The target is acyl-CoA thioesterase-1 from Methylobacteriaceae, or possibly one domain of it: MNRVGTILRACLSALALTGATVPAARAAALTVVAVGASNTSGWGVGEAAAYPARLEALLRERGLDLRVINAGRPFDTTSGMLGRLDAVVPEGTRLVVLQPGANDLRFFGTRERRTANIAAMVARLTERGIASIVYDPVFPRESYQWDGIHITREGHARIAEELVPQVVAALKPSTEAAKQRKAPPR

The starting design is a 68-residue minibinder: MSRAEAQRYFDALLEEEVRLMRKALKRGKLSEAEARAALEEFARHAGKYVPFPPGRIDRILEELRRSL

Backbone model:
Amino acid sequence: MNRVGTILRACLSALALTGATVPAARAAALTVVAVGASNTSGWGVGEAAAYPARLEALLRERGLDLRVINAGRPFDTTSGMLGRLDAVVPEGTRLVVLQPGANDLRFFGTRERRTANIAAMVARLTERGIASIVYDPVFPRESYQWDGIHITREGHARIAEELVPQVVAALKPSTEAAKQRKAPPR
Amino acid sequence: MSRAEAQRYFDALLEEEVRLMRKALKRGKLSEAEARAALEEFARHAGKYVPFPPGRIDRILEELRRSL
Repeated sequence: MNRVGTILRACLSALALTGATVPAARAAALTVVAVGASNTSGWGVGEAAAYPARLEALLRERGLDLRVINAGRPFDTTSGMLGRLDAVVPEGTRLVVLQPGANDLRFFGTRERRTANIAAMVARLTERGIASIVYDPVFPRESYQWDGIHITREGHARIAEELVPQVVAALKPSTEAAKQRKAPPR
Repeated sequence: MSRAEAQRYFDALLEEEVRLMRKALKRGKLSEAEARAALEEFARHAGKYVPFPPGRIDRILEELRRSL
């Protein structure tokens, strides 16, 4: 056995071991971005307890090699989300979860403008070839913190669990997603 | 948004937060420690847009305490 062959085998083995810290899992990871306001940011519960981080953990437990970027911005409106959308959604992003929130309805918007801005964000993501989920449910009262505005730790866990099947469905082959997006609403 | 518009916006948000906080304190659904933490979180985020002087939280908590 020559010295060159031994060095190459050792280098490959050492690279494989150190490669467990760097390699294909990271390079192959799908990117999901959660765009929203204070609830997406984890207001009052922290980012690690917010639904984007919990969603990432749940999806990884199910064997999906992905990351979920938290692009929640406290106080944001749908106008603000639309204006920063391209900046916070990197090229190569597979899916965006839009959580529009209610700030438009409090001080600086109307339901009509909110609806138009959400549609504009979906259209922009479609132009970029990026799938989207609009996550805008009515939450039960017990999901809210003391202020009736922000979601509890338990509510965030429930949101993450609810989003799992929606994300899995949205990550299916792009032909079905592209067909759905290119076919105008009927 | 101009600076003046931003200041009015955040003042309105803070007034609403304090109103909700007073209600929750009176109902026993919020402690004073939790109220301080919520005001500190508000100030941390709002301070990126408008000035939020350090003594403002203490004055708000003192006023809330007196109204209970």

The site consists mostly of target loops, which present the aromatic residues Trp43, Phe75, Phe107, Phe108 and Trp146 alongside Pro74, Asp147 and Ile149. A target helix contributes Arg106. The binder meets this surface with its first two helices and the loop between them, and all mutations are in the binder. Structures and binding outcomes alike are computed, not measured.

Problem 1. Phe10 in helix 1 rests on target Phe75, and His45 in helix 2 lies against target Trp43, Pro74 and Phe75. What do p.Phe10Ile and p.His45Glu do together?

Solution. The modelled interface improves greatly, and both mutations are kept. The new residues touch the same partners, while binder Tyr9 and Tyr49 gain packing against target Phe75. Removing two rings may let the helices settle around it, but neither mutation can be credited alone.

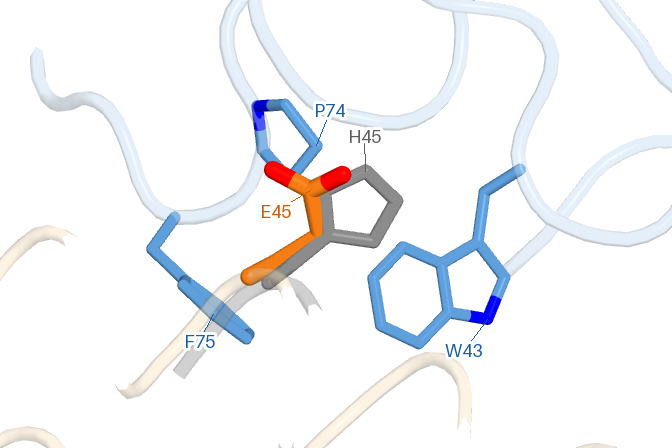
Here p.His45Glu is shown with the old side chain gray, the new one orange, and target Trp43, Pro74 and Phe75 blue. In every panel, a dashed line is a polar contact in that particular model; the text follows the consensus of the predictions, so the two can differ.

Problem 2. Glu17 in helix 1 touches target Trp146 and lies near Asp147. How does p.Glu17Tyr fare?

Solution. It scores above the best design so far and is carried forward. Tyr17 hydrogen-bonds to target Trp43 and lies against Trp146 and Asp147. It probably both relieves repulsion between two acids and supplies a ring suited to these aromatic neighbors.

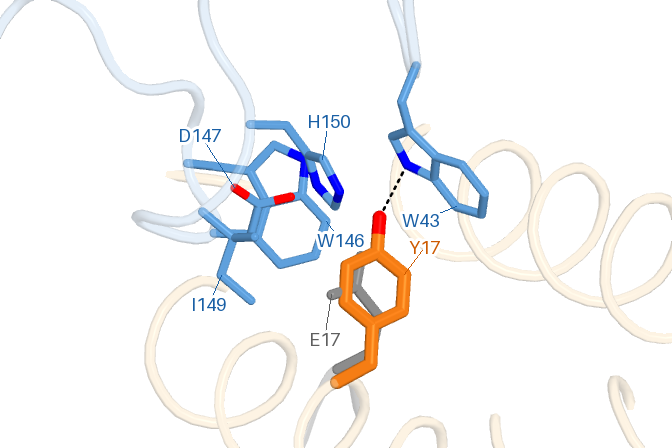
The mutation p.Glu17Tyr appears among target Trp43, Trp146 and Asp147.

Problem 3. Leu20 in helix 1 contacts target Ile149. What follows from p.Leu20Ile?

Solution. The prediction is essentially unchanged, so leucine stays. Isoleucine also reaches target Trp146 and Asp147, but the added contacts bring no evident benefit.

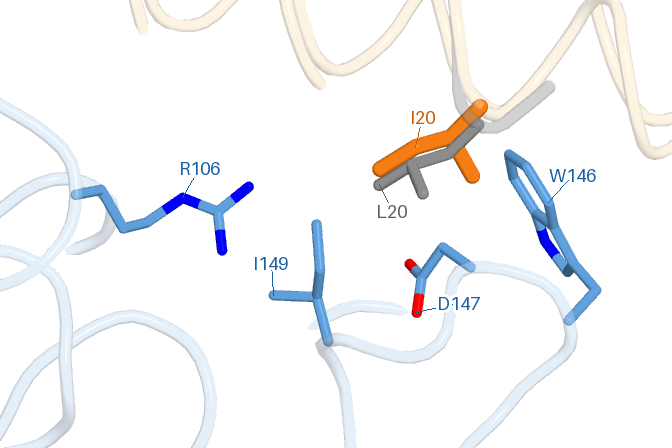
Target Arg106, Trp146, Asp147 and Ile149 are drawn around p.Leu20Ile.

Problem 4. Lys29, in the binder's loop, only grazes target Trp146. What is the effect of p.Lys29Tyr?

Solution. It is predicted to impair binding and is dropped. Tyr29 makes no consistent contact with the target, and so small a change in contacts does not explain the loss.

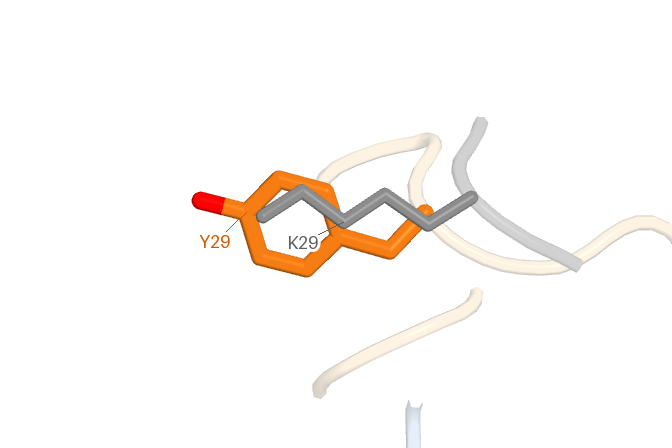
The mutation p.Lys29Tyr is shown with no target residue near enough to draw.

Problem 5. Tyr9 in helix 1 hydrogen-bonds to the backbone of target Phe75 and nestles among Phe75, Phe107 and Phe108. Binder Glu45 meets target Trp43, Pro74 and Phe75. How do p.Tyr9Asn and p.Glu45His fare?

Solution. The pair comes out behind in the prediction and is discarded. Asn9 touches only target Phe108, whereas His45 keeps the same partners. Losing tyrosine's ring and hydrogen bond is a likely cause, though this trial does not isolate it.

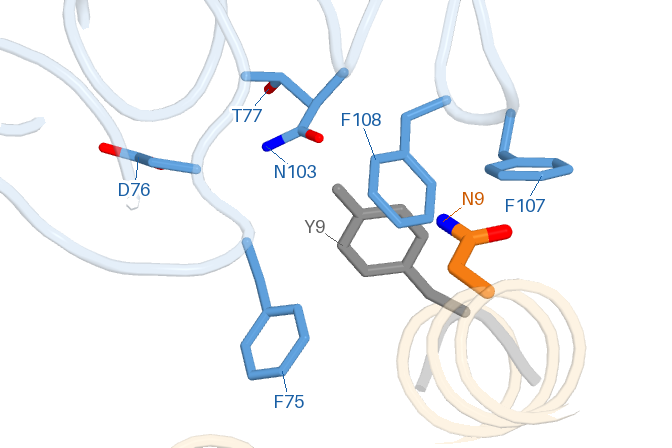
Target Phe75, Phe107 and Phe108 frame p.Tyr9Asn.

Problem 6. In helix 2, Ala38 brushes target Trp146 and Ala46 sits against target Phe75. What happens with p.Ala38Lys and p.Ala46His?

Solution. The predicted loss is large, and both alanines stay. The variant cannot be placed reliably on the target, so its contacts are unknown. One or both larger side chains may lack room.

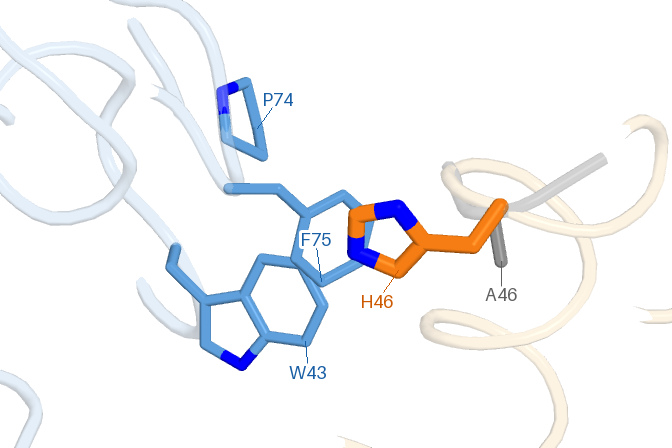
The p.Ala46His variant is laid onto the earlier design's pose, beside target Trp43, Pro74 and Phe75.

Problem 7. Leu13 in helix 1 touches target Phe75 and Phe107. Tyr49 in helix 2 lies against target Arg73 and Phe75, hydrogen-bonding to the arginine. What do p.Leu13Asn and p.Tyr49Ile do?

Solution. They bring a predicted gain and join the best design so far. Asn13 retains both ring contacts and adds a hydrogen bond to target Arg106, while Ile49 holds target Phe75 but gives up Arg73. The new polar contact may outweigh the lost one, although the two contributions cannot be separated.

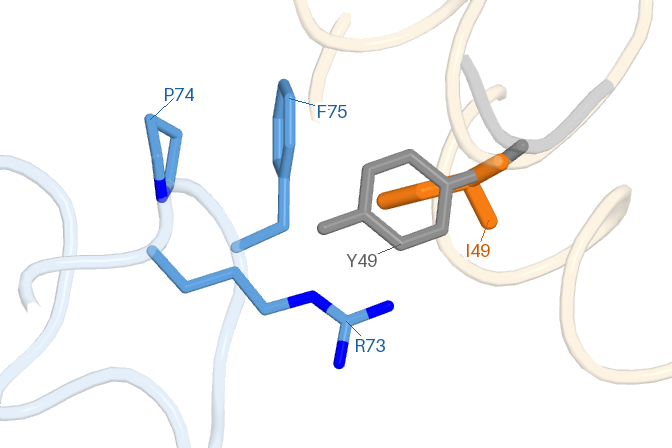
The mutation p.Tyr49Ile is seen with target Arg73, Pro74 and Phe75.

Problem 8. Asn13 now contacts target Phe75, Arg106 and Phe107. Glu41 in helix 2 leans on target Trp43 and hydrogen-bonds to the backbone of target Gly44. What about p.Asn13His with p.Glu41Gln?

Solution. The variant scores about level and is not adopted. Both positions keep their aromatic partners but lose their hydrogen bonds. Binder Tyr9 gains target Thr77, and binder Tyr17 loses its packing against target Trp43. The two bonds therefore seem dispensable, or their loss is offset.

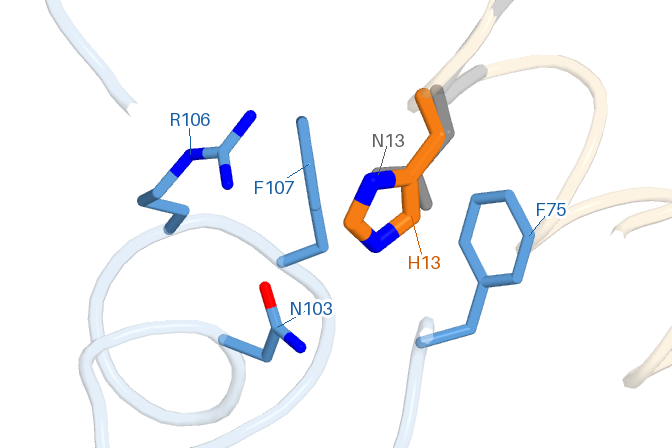
Target Phe75, Asn103, Arg106 and Phe107 surround p.Asn13His.

Problem 9. Binder Tyr17 contacts target Trp43, Trp146 and Asp147, and binder Ala46 abuts target Phe75. How do p.Tyr17Leu and p.Ala46Gly fare?

Solution. The modelled interface deteriorates, and neither is kept. Leu17 retains only target Trp146 and Gly46 scarcely reaches target Phe75, although binder Leu20 picks up Asp147. Either reduction in packing could matter, as could glycine's tendency to loosen helices.

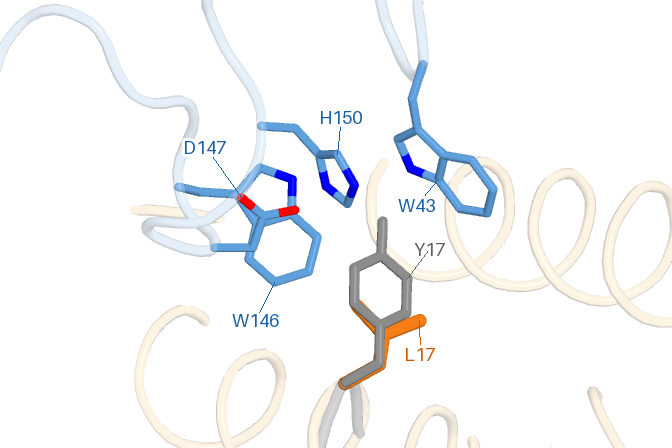
The mutation p.Tyr17Leu appears with target Trp43, Trp146 and Asp147.

Problem 10. Glu16 in helix 1 forms a salt bridge with target Arg106 and touches Phe107. What does p.Glu16Asp do?

Solution. The prediction hardly moves, and glutamate stays. The shorter acid preserves the salt bridge but loses target Phe107, suggesting that this particular contact adds little.

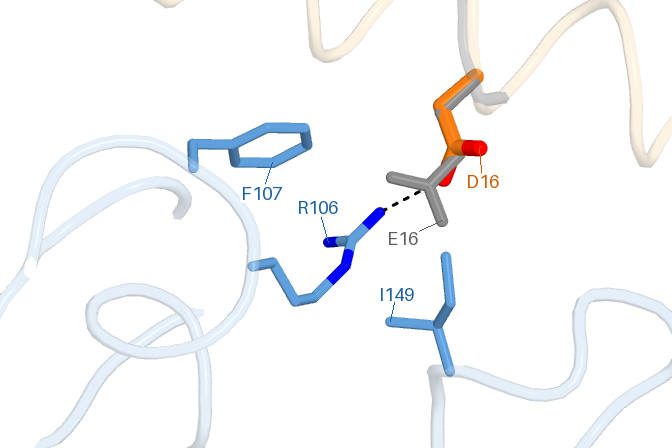
Target Arg106, Phe107 and Ile149 accompany p.Glu16Asp.

Problem 11. Binder Tyr17 hydrogen-bonds to target Trp43 and lies against it, Trp146 and Asp147. What is the effect of p.Tyr17Glu in the current design?

Solution. It scores far below the best design so far and is dropped. Glu17 keeps target Trp146, loses Trp43 and puts a negative charge beside Asp147. Binder Glu16 also loses its salt bridge. Repulsion and the missing ring probably both contribute.

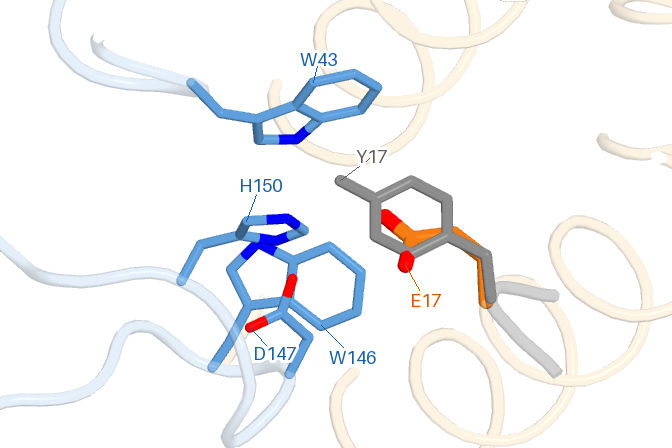
The mutation p.Tyr17Glu is drawn beside target Trp43, Trp146 and Asp147.

Problem 12. Binder Glu16 pairs with target Arg106 and touches Phe107, while binder Ala46 meets target Phe75. What follows from p.Glu16Asn and p.Ala46Trp?

Solution. The result is a predicted loss, so neither is retained. Asn16 forms no salt bridge and only skims the target. Trp46 contacts target Phe75, but binder Ile10 and Ile49 no longer do. The bulky ring may displace them, and the lost charge may also count.

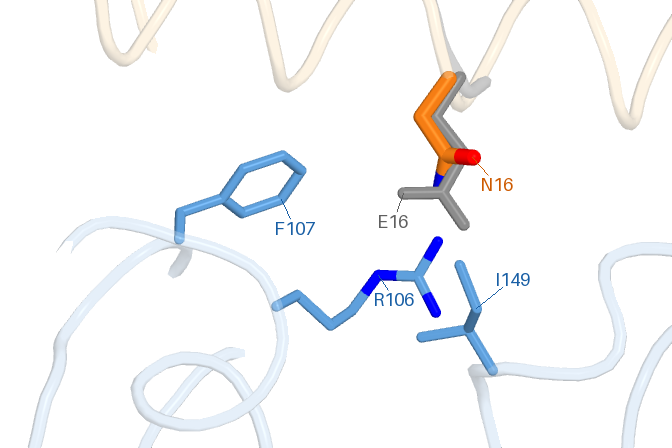
Target Arg106, Phe107 and Ile149 are shown with p.Glu16Asn.

Problem 13. Ala12 in helix 1 rests on target Phe107. How does p.Ala12Val fare?

Solution. It roughly ties in the prediction, and alanine remains. Valine keeps the contact, while the salt bridge from binder Glu16 to target Arg106 disappears, suggesting that this bridge is not essential.

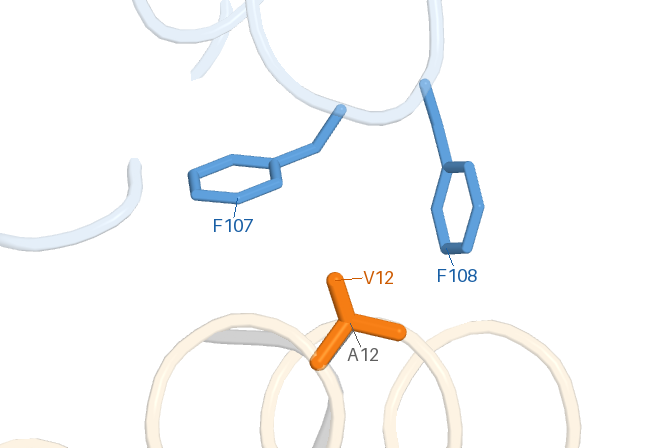
The mutation p.Ala12Val is seen beside target Phe107 and Phe108.

Problem 14. Binder Tyr17 spans target Trp43, Trp146 and Asp147, and binder Glu45 now touches target Trp43 and Pro74. What do p.Tyr17Met and p.Glu45His do?

Solution. Together they are predicted to impair binding and are set aside. Met17 holds only target Trp146, while His45 adds target Phe75. Methionine's failure to engage target Trp43 is a plausible cause, but histidine may share responsibility.

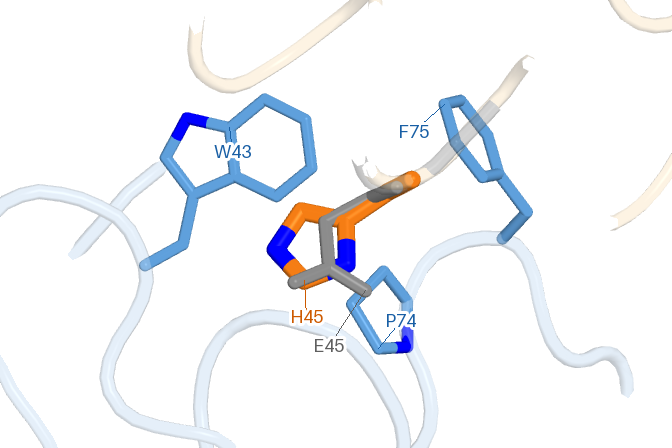
Target Trp43, Pro74 and Phe75 lie around p.Glu45His.

Problem 15. With binder Tyr17 and Glu45 making those same contacts, what happens with p.Tyr17Ile and p.Glu45Val?

Solution. The modelled interface deteriorates sharply, and both are discarded. Val45 adds target Phe75, but Ile17 makes only glancing contacts and binder Ala24 loses target Trp146. A short, branched side chain probably cannot fill tyrosine's space, though valine's share is unknown.

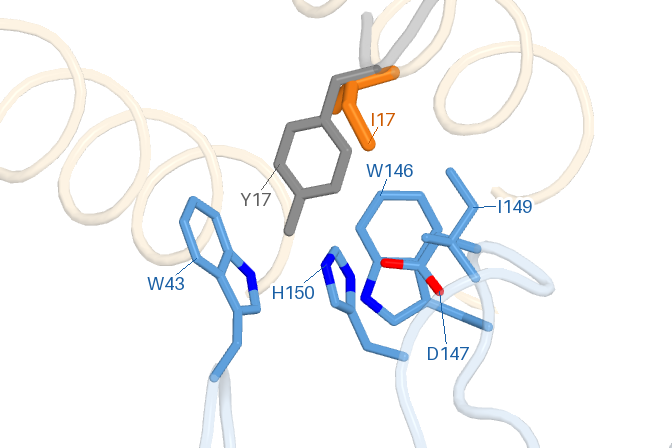
The mutation p.Tyr17Ile appears among target Trp43, Trp146, Asp147 and Ile149.

Problem 16. In helix 1, Ile10 touches target Phe75, and Tyr17 meets target Trp43, Trp146 and Asp147. How do p.Ile10Phe and p.Tyr17Val fare?

Solution. They come out far behind in the prediction and are not kept. Phe10 still reaches target Phe75, but Val17 merely brushes Trp146. Binder Glu16 loses its salt bridge and binder Ile49 its Phe75 contact. Adding bulk at one position while removing it at the other may shift the binder.

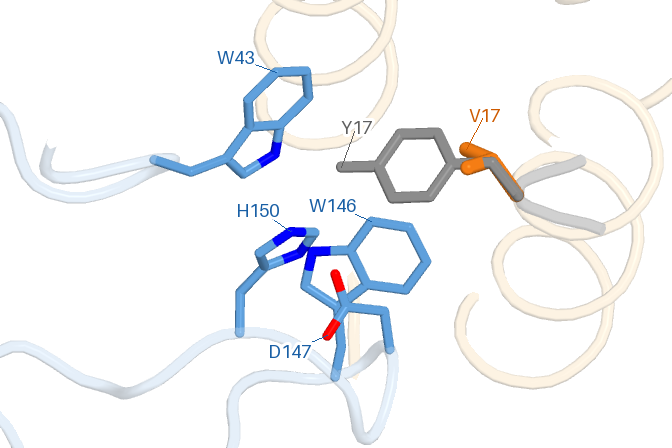
Target Trp43, Trp146 and Asp147 frame p.Tyr17Val.

Problem 17. Binder Tyr17 lies against both target tryptophans and Asp147, while binder Lys29 lightly touches target Trp146. What about p.Tyr17Asn with p.Lys29Arg?

Solution. The pair scores far below the best design so far and is dropped. Asn17 hardly reaches target Trp146. Arg29 hydrogen-bonds to that residue's backbone but approaches the positive target Arg141. Lost aromatic packing, perhaps with added repulsion, likely outweighs the new bond.

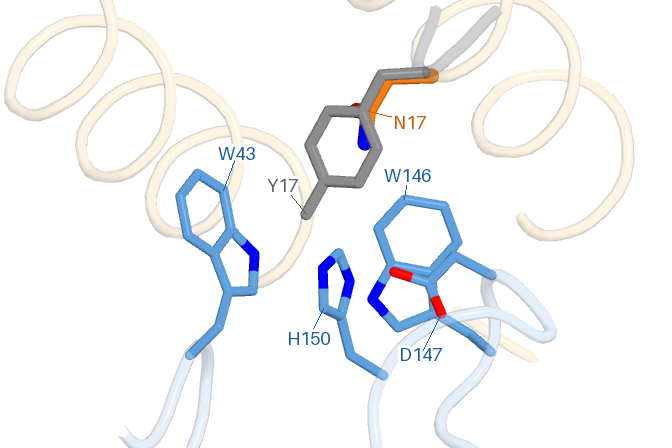
The mutation p.Tyr17Asn is shown near target Trp43, Trp146 and Asp147.

The best design overall carries p.Phe10Ile, p.Leu13Asn, p.Glu17Tyr, p.His45Glu and p.Tyr49Ile, and scores far above the start with a confidently predicted interface: MSRAEAQRYIDANLEEYVRLMRKALKRGKLSEAEARAALEEFAREAGKIVPFPPGRIDRILEELRRSL

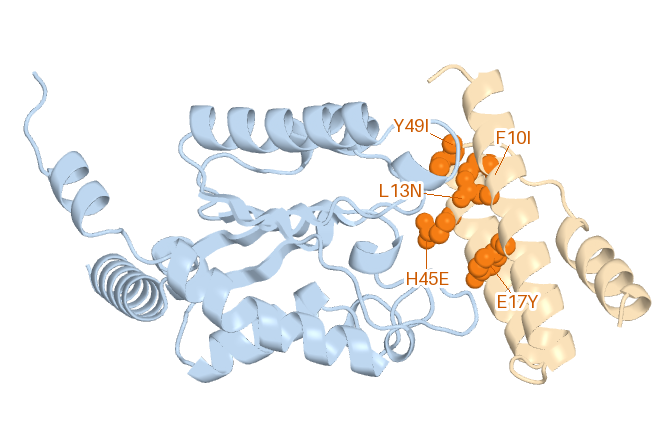
The final complex has the target pale blue, the binder pale orange, and side chains that differ from the start as orange spheres.

The predictions most clearly favor tyrosine at binder position 17, spanning target Trp43 and Trp146 and hydrogen-bonding to the former. Around target Phe75 they favor binder Tyr9, aliphatic Ile10 and Ile49, and small Ala46, with polar Asn13 and Glu45 nearby, although this evidence comes from paired mutations. Binder Met21, Ala24, Leu30 and Phe42 supply further hydrophobic contacts but are untested. Positions 12, 16 and 20 tolerate conservative changes.

The predictions disfavor glutamate at binder position 17, beside target Asp147, and tyrosine at 29. Paired trials also caution against aliphatic or small polar residues at 17, removing the ring at 9, histidine at 45, and glycine or bulky side chains at 46.